Side-chain edits to a minibinder for a Novosphingobium DUF4019 protein

The target, a DUF4019 domain-containing protein from Novosphingobium, or possibly one domain of it: MEYLGSGPIDWLCSAEAFLALVDRDDWAASWQATHKSFQLLNTVDWWAKASEGVRGRVGKPITRRLEKVDFTPAPPNGYWTVTFKARYAKAGDVTETLQMASEDGGWKVTAITVE

The starting binder, 85 residues long: MDIYKELSKFRPVMVELDGKRVLMLLVDSFEDLMEAAEALQEVVNKYKDDPEILRGIKLLVEEKNGKTYYNVFIYPKDKKLLIIQ

Computed backbone of the complex, before any changes:
């Protein structure tokens, strides 16, 4: 299976690429990969501090696999919600949910939760 | 109505969602994630003018007999769309 250009693959591959940056603790790069709306509300310094706090509580990522995908109609192009079942060294099994919003012909993370 | 006729072609299937057994309309099932993701996008594009249907479009991952399946469903909030005939 290969990632090919724009379209439905973009939101799935973008979600996975973002998580790969987070898994390496690359807070600056992961912030740069977020949607402009996320960046306007959250500075890179805030994101790094918040992310370091979460990493300290949950530990290192071990596994991740897709659980479900939902679509939400909303202007301008809707949101894709991508849900993963993940395992972390300290927290064990958690649900990771990413909301993807369109930007400049692509899809970028506009929200992330871990619970 | 056009939407009721369109959805009647999909088979209702009982599935588990968030710990509950619910009835959904199976659009298609795939063993390949990228094929399923493309199909999911095509379903969204097909129903772009119907937010009731759009809010019900889901891809759910199923493990069965050691195999992984990626299933595309429509789960409309208006349950009359699940009982069309």
């Amino acid at each position: 299976m290969e990632y090919l250009g724009s379209g439905p693959i973009d939101w799935l591959c973008s979600a996975e690429a973002f998580l790969a940056l987070v898994d390496r603790d690359d807070w600056a790069a992961s912030w740069q990969a977020t949607h402009k709306s996320f960046q306007l509300l959250n500075t890179v310094d805030w994101w790094a501090k918040a992310s370091e706090g979460v990493r300290g509580r949950v530990g290192k990522p071990i596994t991740r696999r897709l659980e479900k995908v939902d679509f939400t109609p909303a202007p301008p192009n809707g949101y894709w919600t991508v849900t993963f079942k993940a395992r972390y060294a300290k927290a064990g099994d958690v649900t990771e949910t990413l909301q993807m919003a369109s930007e400049d012909g692509g899809w970028k993370v506009t929200a992330i939760t871990v619970e | 109505m056009d939407i009721y006729k369109e959805l009647s072609k999909f088979r209702p299937v009982m599935v588990e969602l968030d710990g509950k057994r619910v009835l959904m309309l199976l659009v298609d099932s795939f063993e390949d994630l990228m094929e399923a993701a493309e199909a999911l996008q095509e379903v969204v594009n097909k129903y772009k003018d119907d937010p009731e249907i759009l809010r019900g479009i889901k891809l759910l991952v199923e493990e069965k007999n050691g195999k992984t399946y990626y299933n595309v469903f429509i789960y409309p909030k208006d349950k009359k769309l699940l009982i069309i005939q």

The site includes a target strand from Arg65 to Phe71, the aromatic rings of Trp11 and Trp80, and nearby Ile9, Leu12 and Pro73. The binder's third strand pairs with the target strand through the backbones of Leu59 and Val61, while its second helix lays Leu33, Met34, Ala37, Leu40 and Val44 against nonpolar side chains. Binder Asp18, Lys58 and Glu63 form salt bridges with target Lys68, Asp70 and Arg65, respectively.

All structures and binding effects here are computed, not measured. Each candidate is compared with the parent, the best design so far, and edits always refer to the binder.

Candidate 1. Q: What does R55K/I57V/L59F/V61I do? A: It is predicted to destabilize the complex severely, and no reliable pose emerges. In the parent, binder Leu59 and Val61 pair with target Val69 and Glu67 and pack along that strand. Larger side chains may crowd this pairing, although the simultaneous edits at 55 and 57 leave the cause open.

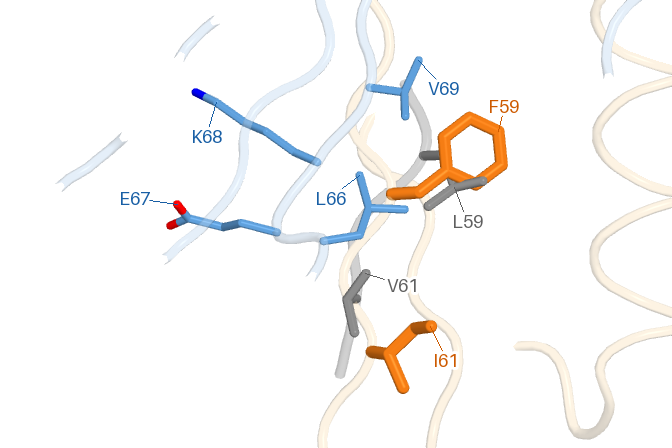
L59F/V61I overlaid on the parent's pose near target Leu66, Glu67, Lys68 and Val69, with old side chains gray, new ones orange and target residues blue. Dashes in these pictures mark polar contacts in a single prediction; the text goes by what most predictions agree on, which may be fewer bonds.

Candidate 2. Q: How does D18W/A37W/R55Q/L59K fare? A: It is a far poorer predicted binder, with no dependable placement. Tryptophan cannot keep binder Asp18's salt bridge to target Lys68, and may be too large where Ala37 meets target Trp11. Lys59 also brings a charge to a position that packs against target Val69.

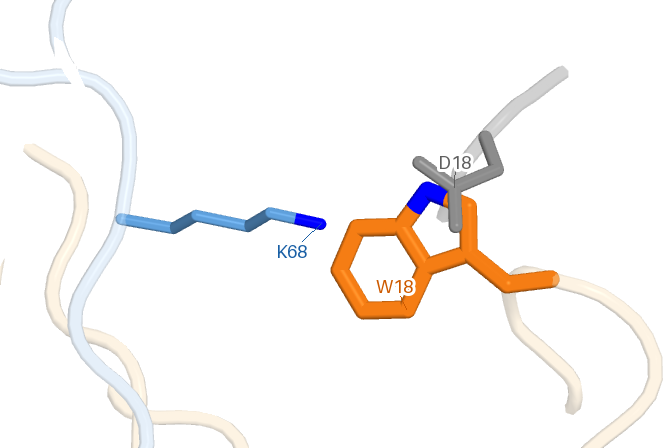
D18W superimposed on the parent's pose beside target Lys68.

Candidate 3. Q: What follows from L40R/V44W/V61K? A: Binding is predicted to be greatly impaired, and the pose is uncertain. The parent's Leu40 sits against target Trp11, Val69 and Trp80, with Val44 against target Phe71 and Trp80. Arginine and a bulky ring plausibly fit this oily patch badly, while Lys61 puts another charge beside target Leu66.

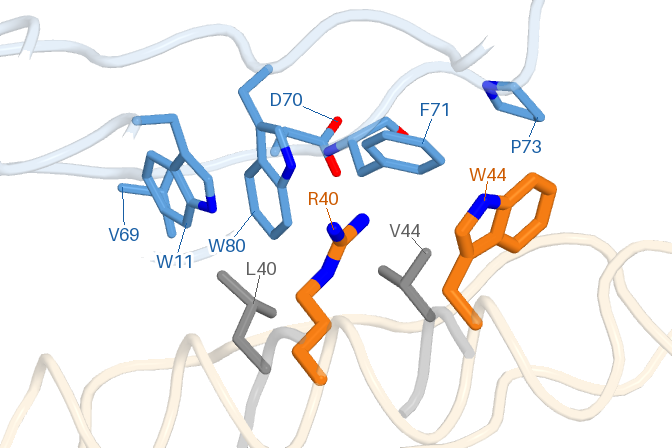
L40R/V44W with target Trp11, Val69, Asp70, Phe71, Pro73 and Trp80.

Candidate 4. Q: What is the effect of D18Y/L33F/L40K? A: The complex is predicted to be much less stable, and no convincing pose is found. Tyr18 removes the charge that pairs with target Lys68, and Phe33 adds bulk by target Leu12 and Leu66. Lys40 may be costly because burying a charge strips away the water around it.

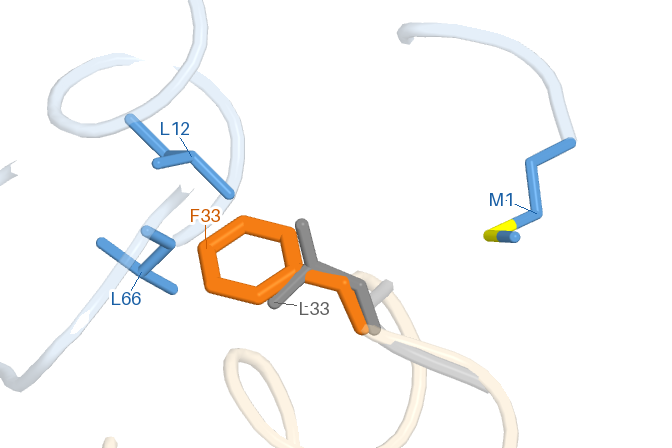
L33F placed on the parent's pose near target Met1, Leu12 and Leu66.

Candidate 5. Q: How does L40F/L54E/K58A compare? A: It is a poorer predicted binder. Phe40 keeps leucine's partners and also reaches target Phe71, but Glu54 gives up packing on Phe71 and only grazes target Pro73. Ala58 loses the salt bridge to target Asp70, and binder Ala37 leaves target Trp11. The gains, including a backbone hydrogen bond from binder Ile57 to Phe71, apparently fail to compensate.

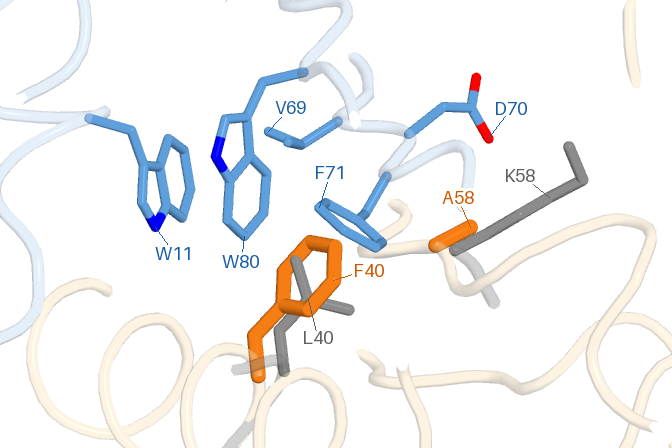
L40F/K58A with target Trp11, Val69, Asp70, Phe71 and Trp80.

Candidate 6. Q: What happens with A36G/Q41E/L54A/I84P? A: The edits are predicted to impair binding sharply, leaving no trustworthy pose. Ala54 shortens a side chain that covers target Phe71 and Pro73, and Glu41 charges one that hydrogen-bonds to target Trp11. Binder positions 36 and 84 have no lasting target contact, but glycine within a helix could weaken the binder's fold.

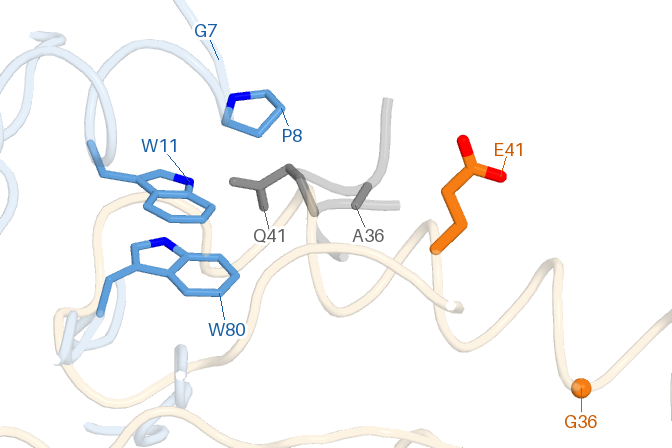
Q41E/A36G overlaid on the parent's pose near target Gly7, Pro8, Trp11 and Trp80.

Candidate 7. Q: Where does E38I/Q41E/I57V/L60N stand? A: Predicted binding is about unchanged, so the parent stays. Glu41 keeps the hydrogen bond to target Trp11 and adds one to the backbone of target Ile9, while Val57 bonds to the backbone of target Phe71. However, Ile38 and Asn60 only brush the target, and binder Leu54 loses its packing. Gains and losses may cancel, and Q41E and I57V are evidently tolerable in this setting.

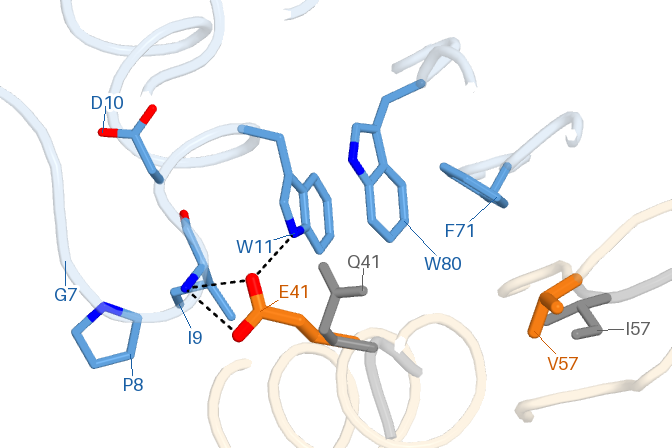
Q41E/I57V with target Gly7, Pro8, Ile9, Asp10, Trp11, Phe71 and Trp80.

Candidate 8. Q: What comes of L23I/L40A/E63D/L82F? A: This is a much poorer predicted binder. Ala40 still touches target Trp80 but no longer reaches Trp11 or Val69, and the binder's loop loses its packing on target Pro73. Asp63 preserves the salt bridge to target Arg65, and binder positions 23 and 82 remain out of steady contact. An underfilled patch at 40 is a plausible explanation.

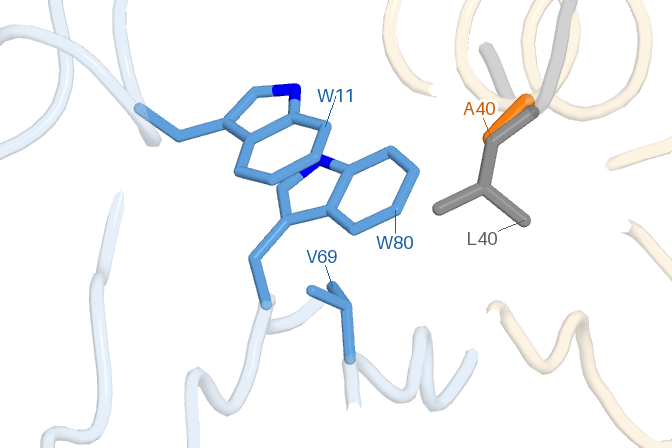
L40A with target Trp11, Val69 and Trp80.

Candidate 9. Q: What does D18E/P51S/E63M change? A: It is predicted to destabilize the complex greatly, and the binder cannot be placed with confidence. Methionine cannot replace binder Glu63's salt bridge to target Arg65. Glu18 keeps its charge but is longer, and Ser51 may loosen a loop that skims target Pro73. Their separate effects are unknown.

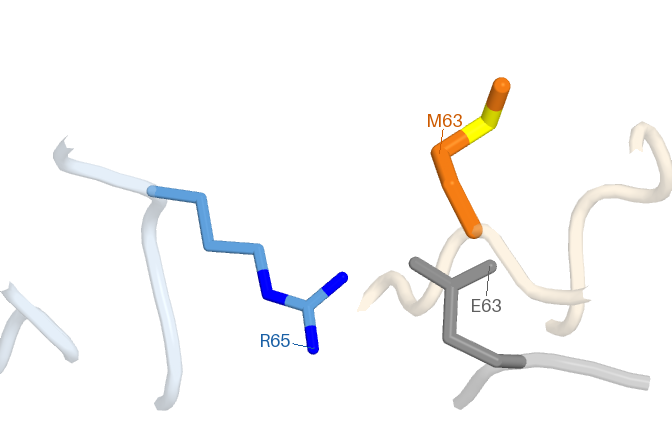
E63M superimposed on the parent's pose beside target Arg65.

Candidate 10. Q: How does E38R/Q41E/D78G perform? A: Predicted binding is badly impaired, with no settled pose. Arg38 reverses the charge of a residue packed against target Ile9, while Gly78 alters a binder loop position without steady target contact. Because candidate 7 tolerates Glu41, suspicion falls on those edits or the combination, but the contacts offer no clear explanation.

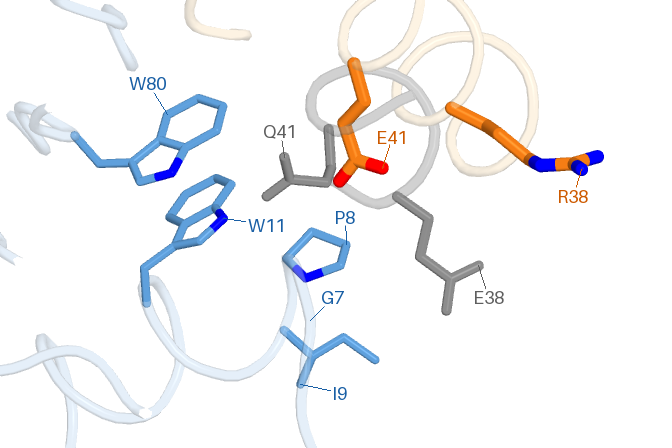
Q41E/E38R laid on the parent's pose near target Gly7, Pro8, Ile9, Trp11 and Trp80.

Candidate 11. Q: What results from E38L/L40V/V44I/L59I? A: The complex is predicted to be strongly destabilized. Leu38, Ile44 and Ile59 keep the partners of the residues they replace. Val40, however, loses target Trp11 and Val69, retaining only Trp80, and binder Gln41 loses its hydrogen bond to Trp11. As with alanine, this suggests that position 40 needs reach as well as nonpolar character.

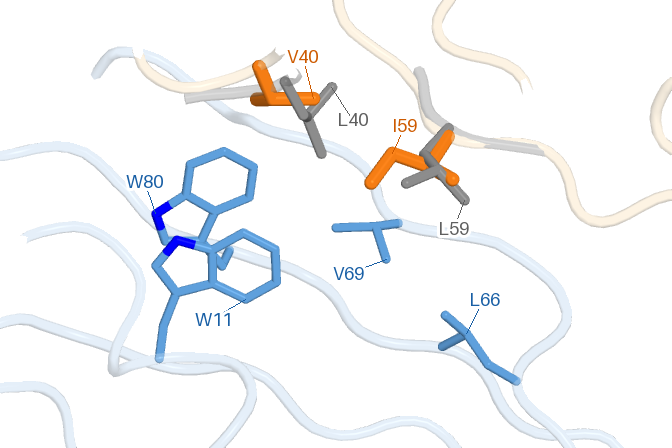
L59I/L40V with target Trp11, Leu66, Val69 and Trp80.

Candidate 12. Q: What does M34L/E38Q/L40R/E63K yield? A: It yields a far poorer predicted binder without a reliable pose. Arg40 again brings charge to the nonpolar patch, and Lys63 may repel target Arg65, which the parent's glutamate attracts. The milder edits at 34 and 38, both beside target Ile9, cannot be judged separately.

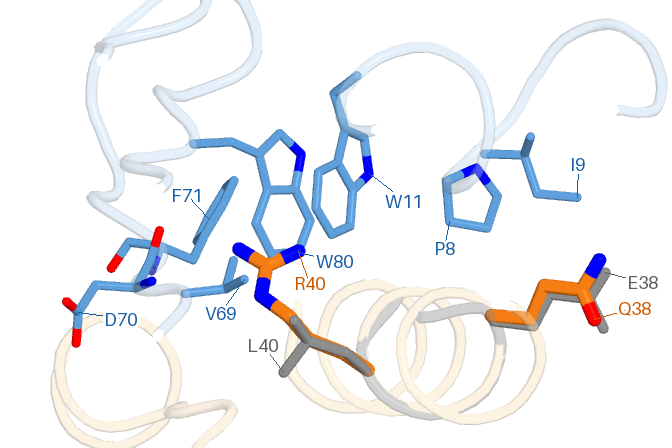
L40R/E38Q overlaid on the parent's pose near target Pro8, Ile9, Trp11, Val69, Asp70, Phe71 and Trp80.

Candidate 13. Q: How does binding respond to L33M/A37T/E63D? A: It is predicted to suffer a large impairment, and the pose is unresolved. Thr37 puts a polar, beta-branched residue, less suited to helices, beside target Trp11. Met33 reshapes a side chain facing target Leu12 and Leu66. Asp63 can still reach target Arg65 in candidate 8, so a broken salt bridge cannot be assumed.

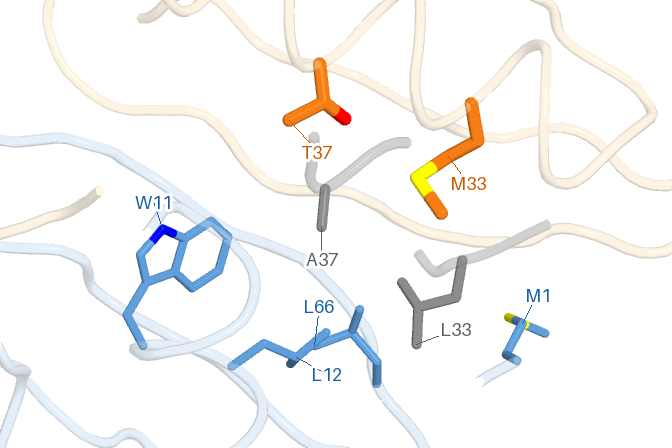
L33M/A37T placed on the parent's pose near target Met1, Trp11, Leu12 and Leu66.

Candidate 14. Q: What about Q41R/L54F/R55P/L59P? A: These edits are predicted to destabilize the complex heavily, and no credible pose remains. Proline lacks a backbone NH, so Pro59 probably disrupts strand pairing with target Val69. Arg41 also replaces the hydrogen-bond partner of target Trp11, while Phe54 and Pro55 remodel the loop by target Pro73.

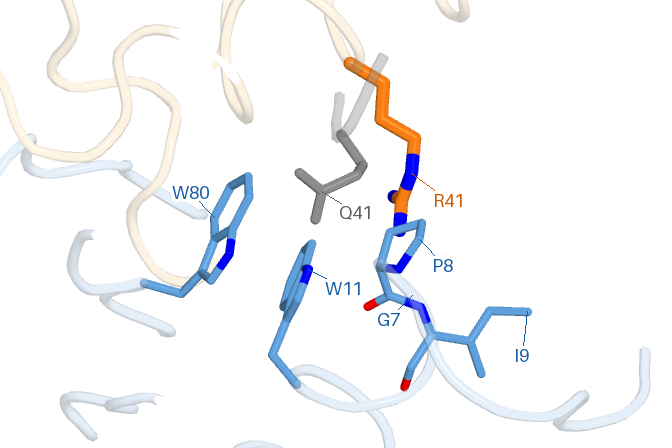
Q41R superimposed on the parent's pose near target Gly7, Pro8, Ile9, Trp11 and Trp80.

Candidate 15. Q: How does M34D/Q41L/V44M/L54R turn out? A: It is a much poorer predicted binder whose placement is uncertain. Asp34 puts a short, charged group where methionine packs on target Met1, Ile9 and Leu12. The Leu41 side chain cannot hydrogen-bond to target Trp11, and Met44 and Arg54 lengthen the side chains facing target Phe71. Any of these could contribute.

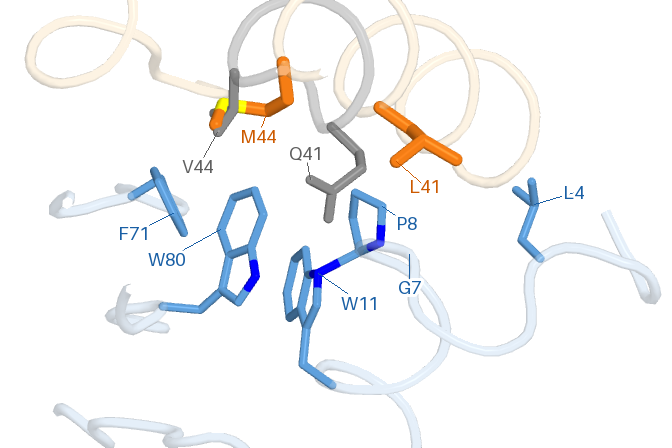
Q41L/V44M with target Leu4, Gly7, Pro8, Trp11, Phe71 and Trp80.

Candidate 16. Q: What is the effect of A37L/E38I/L54Q? A: It is predicted to improve binding and becomes the parent. Leu37 packs on target Trp11, as alanine does, but offers more nonpolar surface. Gln54 maintains packing on target Phe71 and Pro73, while Ile38 only grazes target Pro8. Binder Leu33 loses its packing and Gln41 its hydrogen bond to Trp11. Fuller coverage of Trp11 may outweigh those losses, though no candidate isolates A37L.

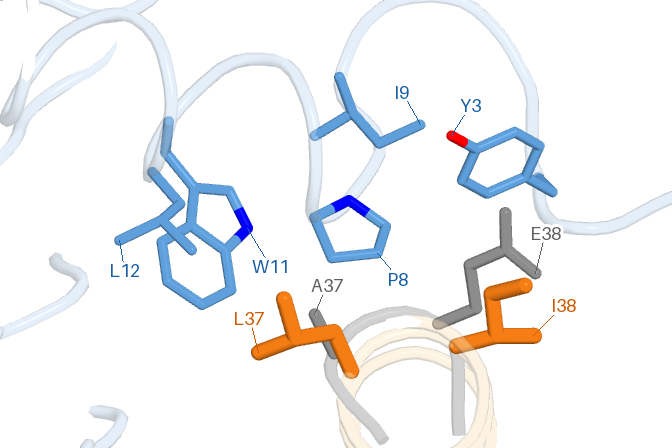
A37L/E38I with target Tyr3, Pro8, Ile9, Trp11 and Leu12.

Candidate 17. Q: What does L33E/I53V/K58S/V72I do to this parent? A: It is predicted to stabilize the complex further, and its edits are kept. Glu33 packs on target Leu66, which leucine now only brushes, and Ser58 trades the salt bridge with target Asp70 for a hydrogen bond. Val53 skims target Pro73, and Ile72 makes no steady target contact. Binder Gln41 regains its bond to target Trp11, while binder Lys48 packs on target Phe71 and Ile57 bonds to its backbone. These gains may offset the lost packing of Leu40 on Trp11, Pro51 on Pro73 and Gln54 on Phe71.

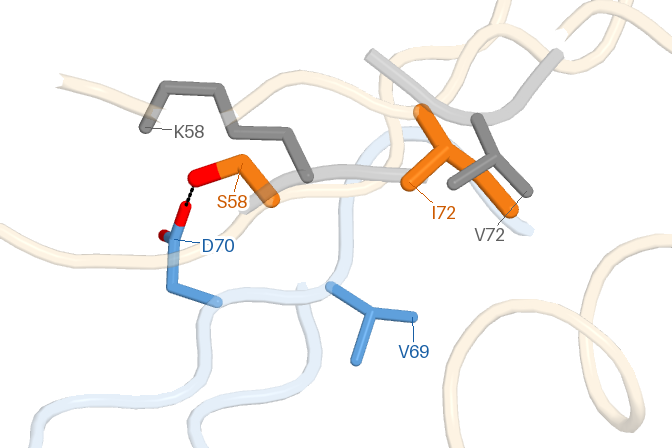
K58S/V72I with target Val69 and Asp70.

The best design overall is candidate 17, which carries L33E/A37L/E38I/I53V/L54Q/K58S/V72I and has a confidently modelled interface: MDIYKELSKFRPVMVELDGKRVLMLLVDSFEDEMEALIALQEVVNKYKDDPEVQRGISLLVEEKNGKTYYNIFIYPKDKKLLIIQ

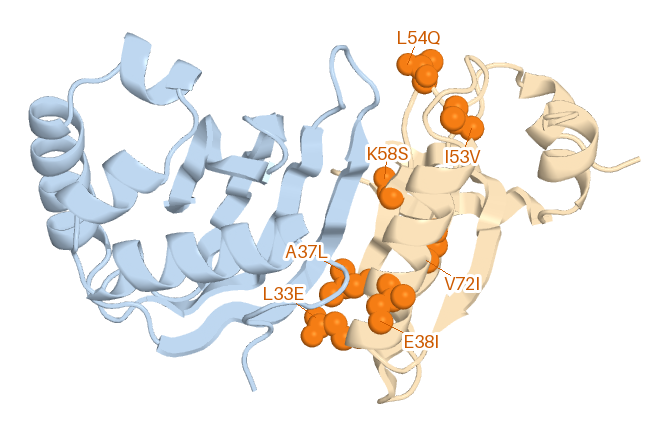
The whole final complex, with the target pale blue, the binder pale orange and side chains that differ from the start as orange spheres.

What does this target want from a binder? The predictions favor a paired strand beside a helix that covers the target's aromatic rings, although grouped edits make each preference tentative. On the strand, binder Ile57, Leu59 and Val61 make backbone hydrogen bonds to target Phe71, Val69 and Glu67. Ser58 supplies a polar partner for target Asp70, Leu60 packs on target Lys68, and acidic Glu63 meets target Arg65.

On the helix, the predictions favor medium-sized aliphatic side chains: Leu37 on target Trp11, Leu40 on Val69 and Trp80, and Val44 on Phe71 and Trp80. Binder Gln41 adds a hydrogen bond to Trp11, a role glutamate can also fill, while Met34 and Ile38 cover target Tyr3 and Ile9. Toward the edges, polar residues can pack too, as binder Glu33, Lys48 and Gln54 do on target Leu66, Phe71 and Pro73.

The predictions argue against making binder position 40 charged, smaller or aromatic, putting tryptophan at 37 or 44, and removing the acid at 63. They also favor leaving Leu59 and Val61 intact, especially avoiding proline or charge where the strands pair.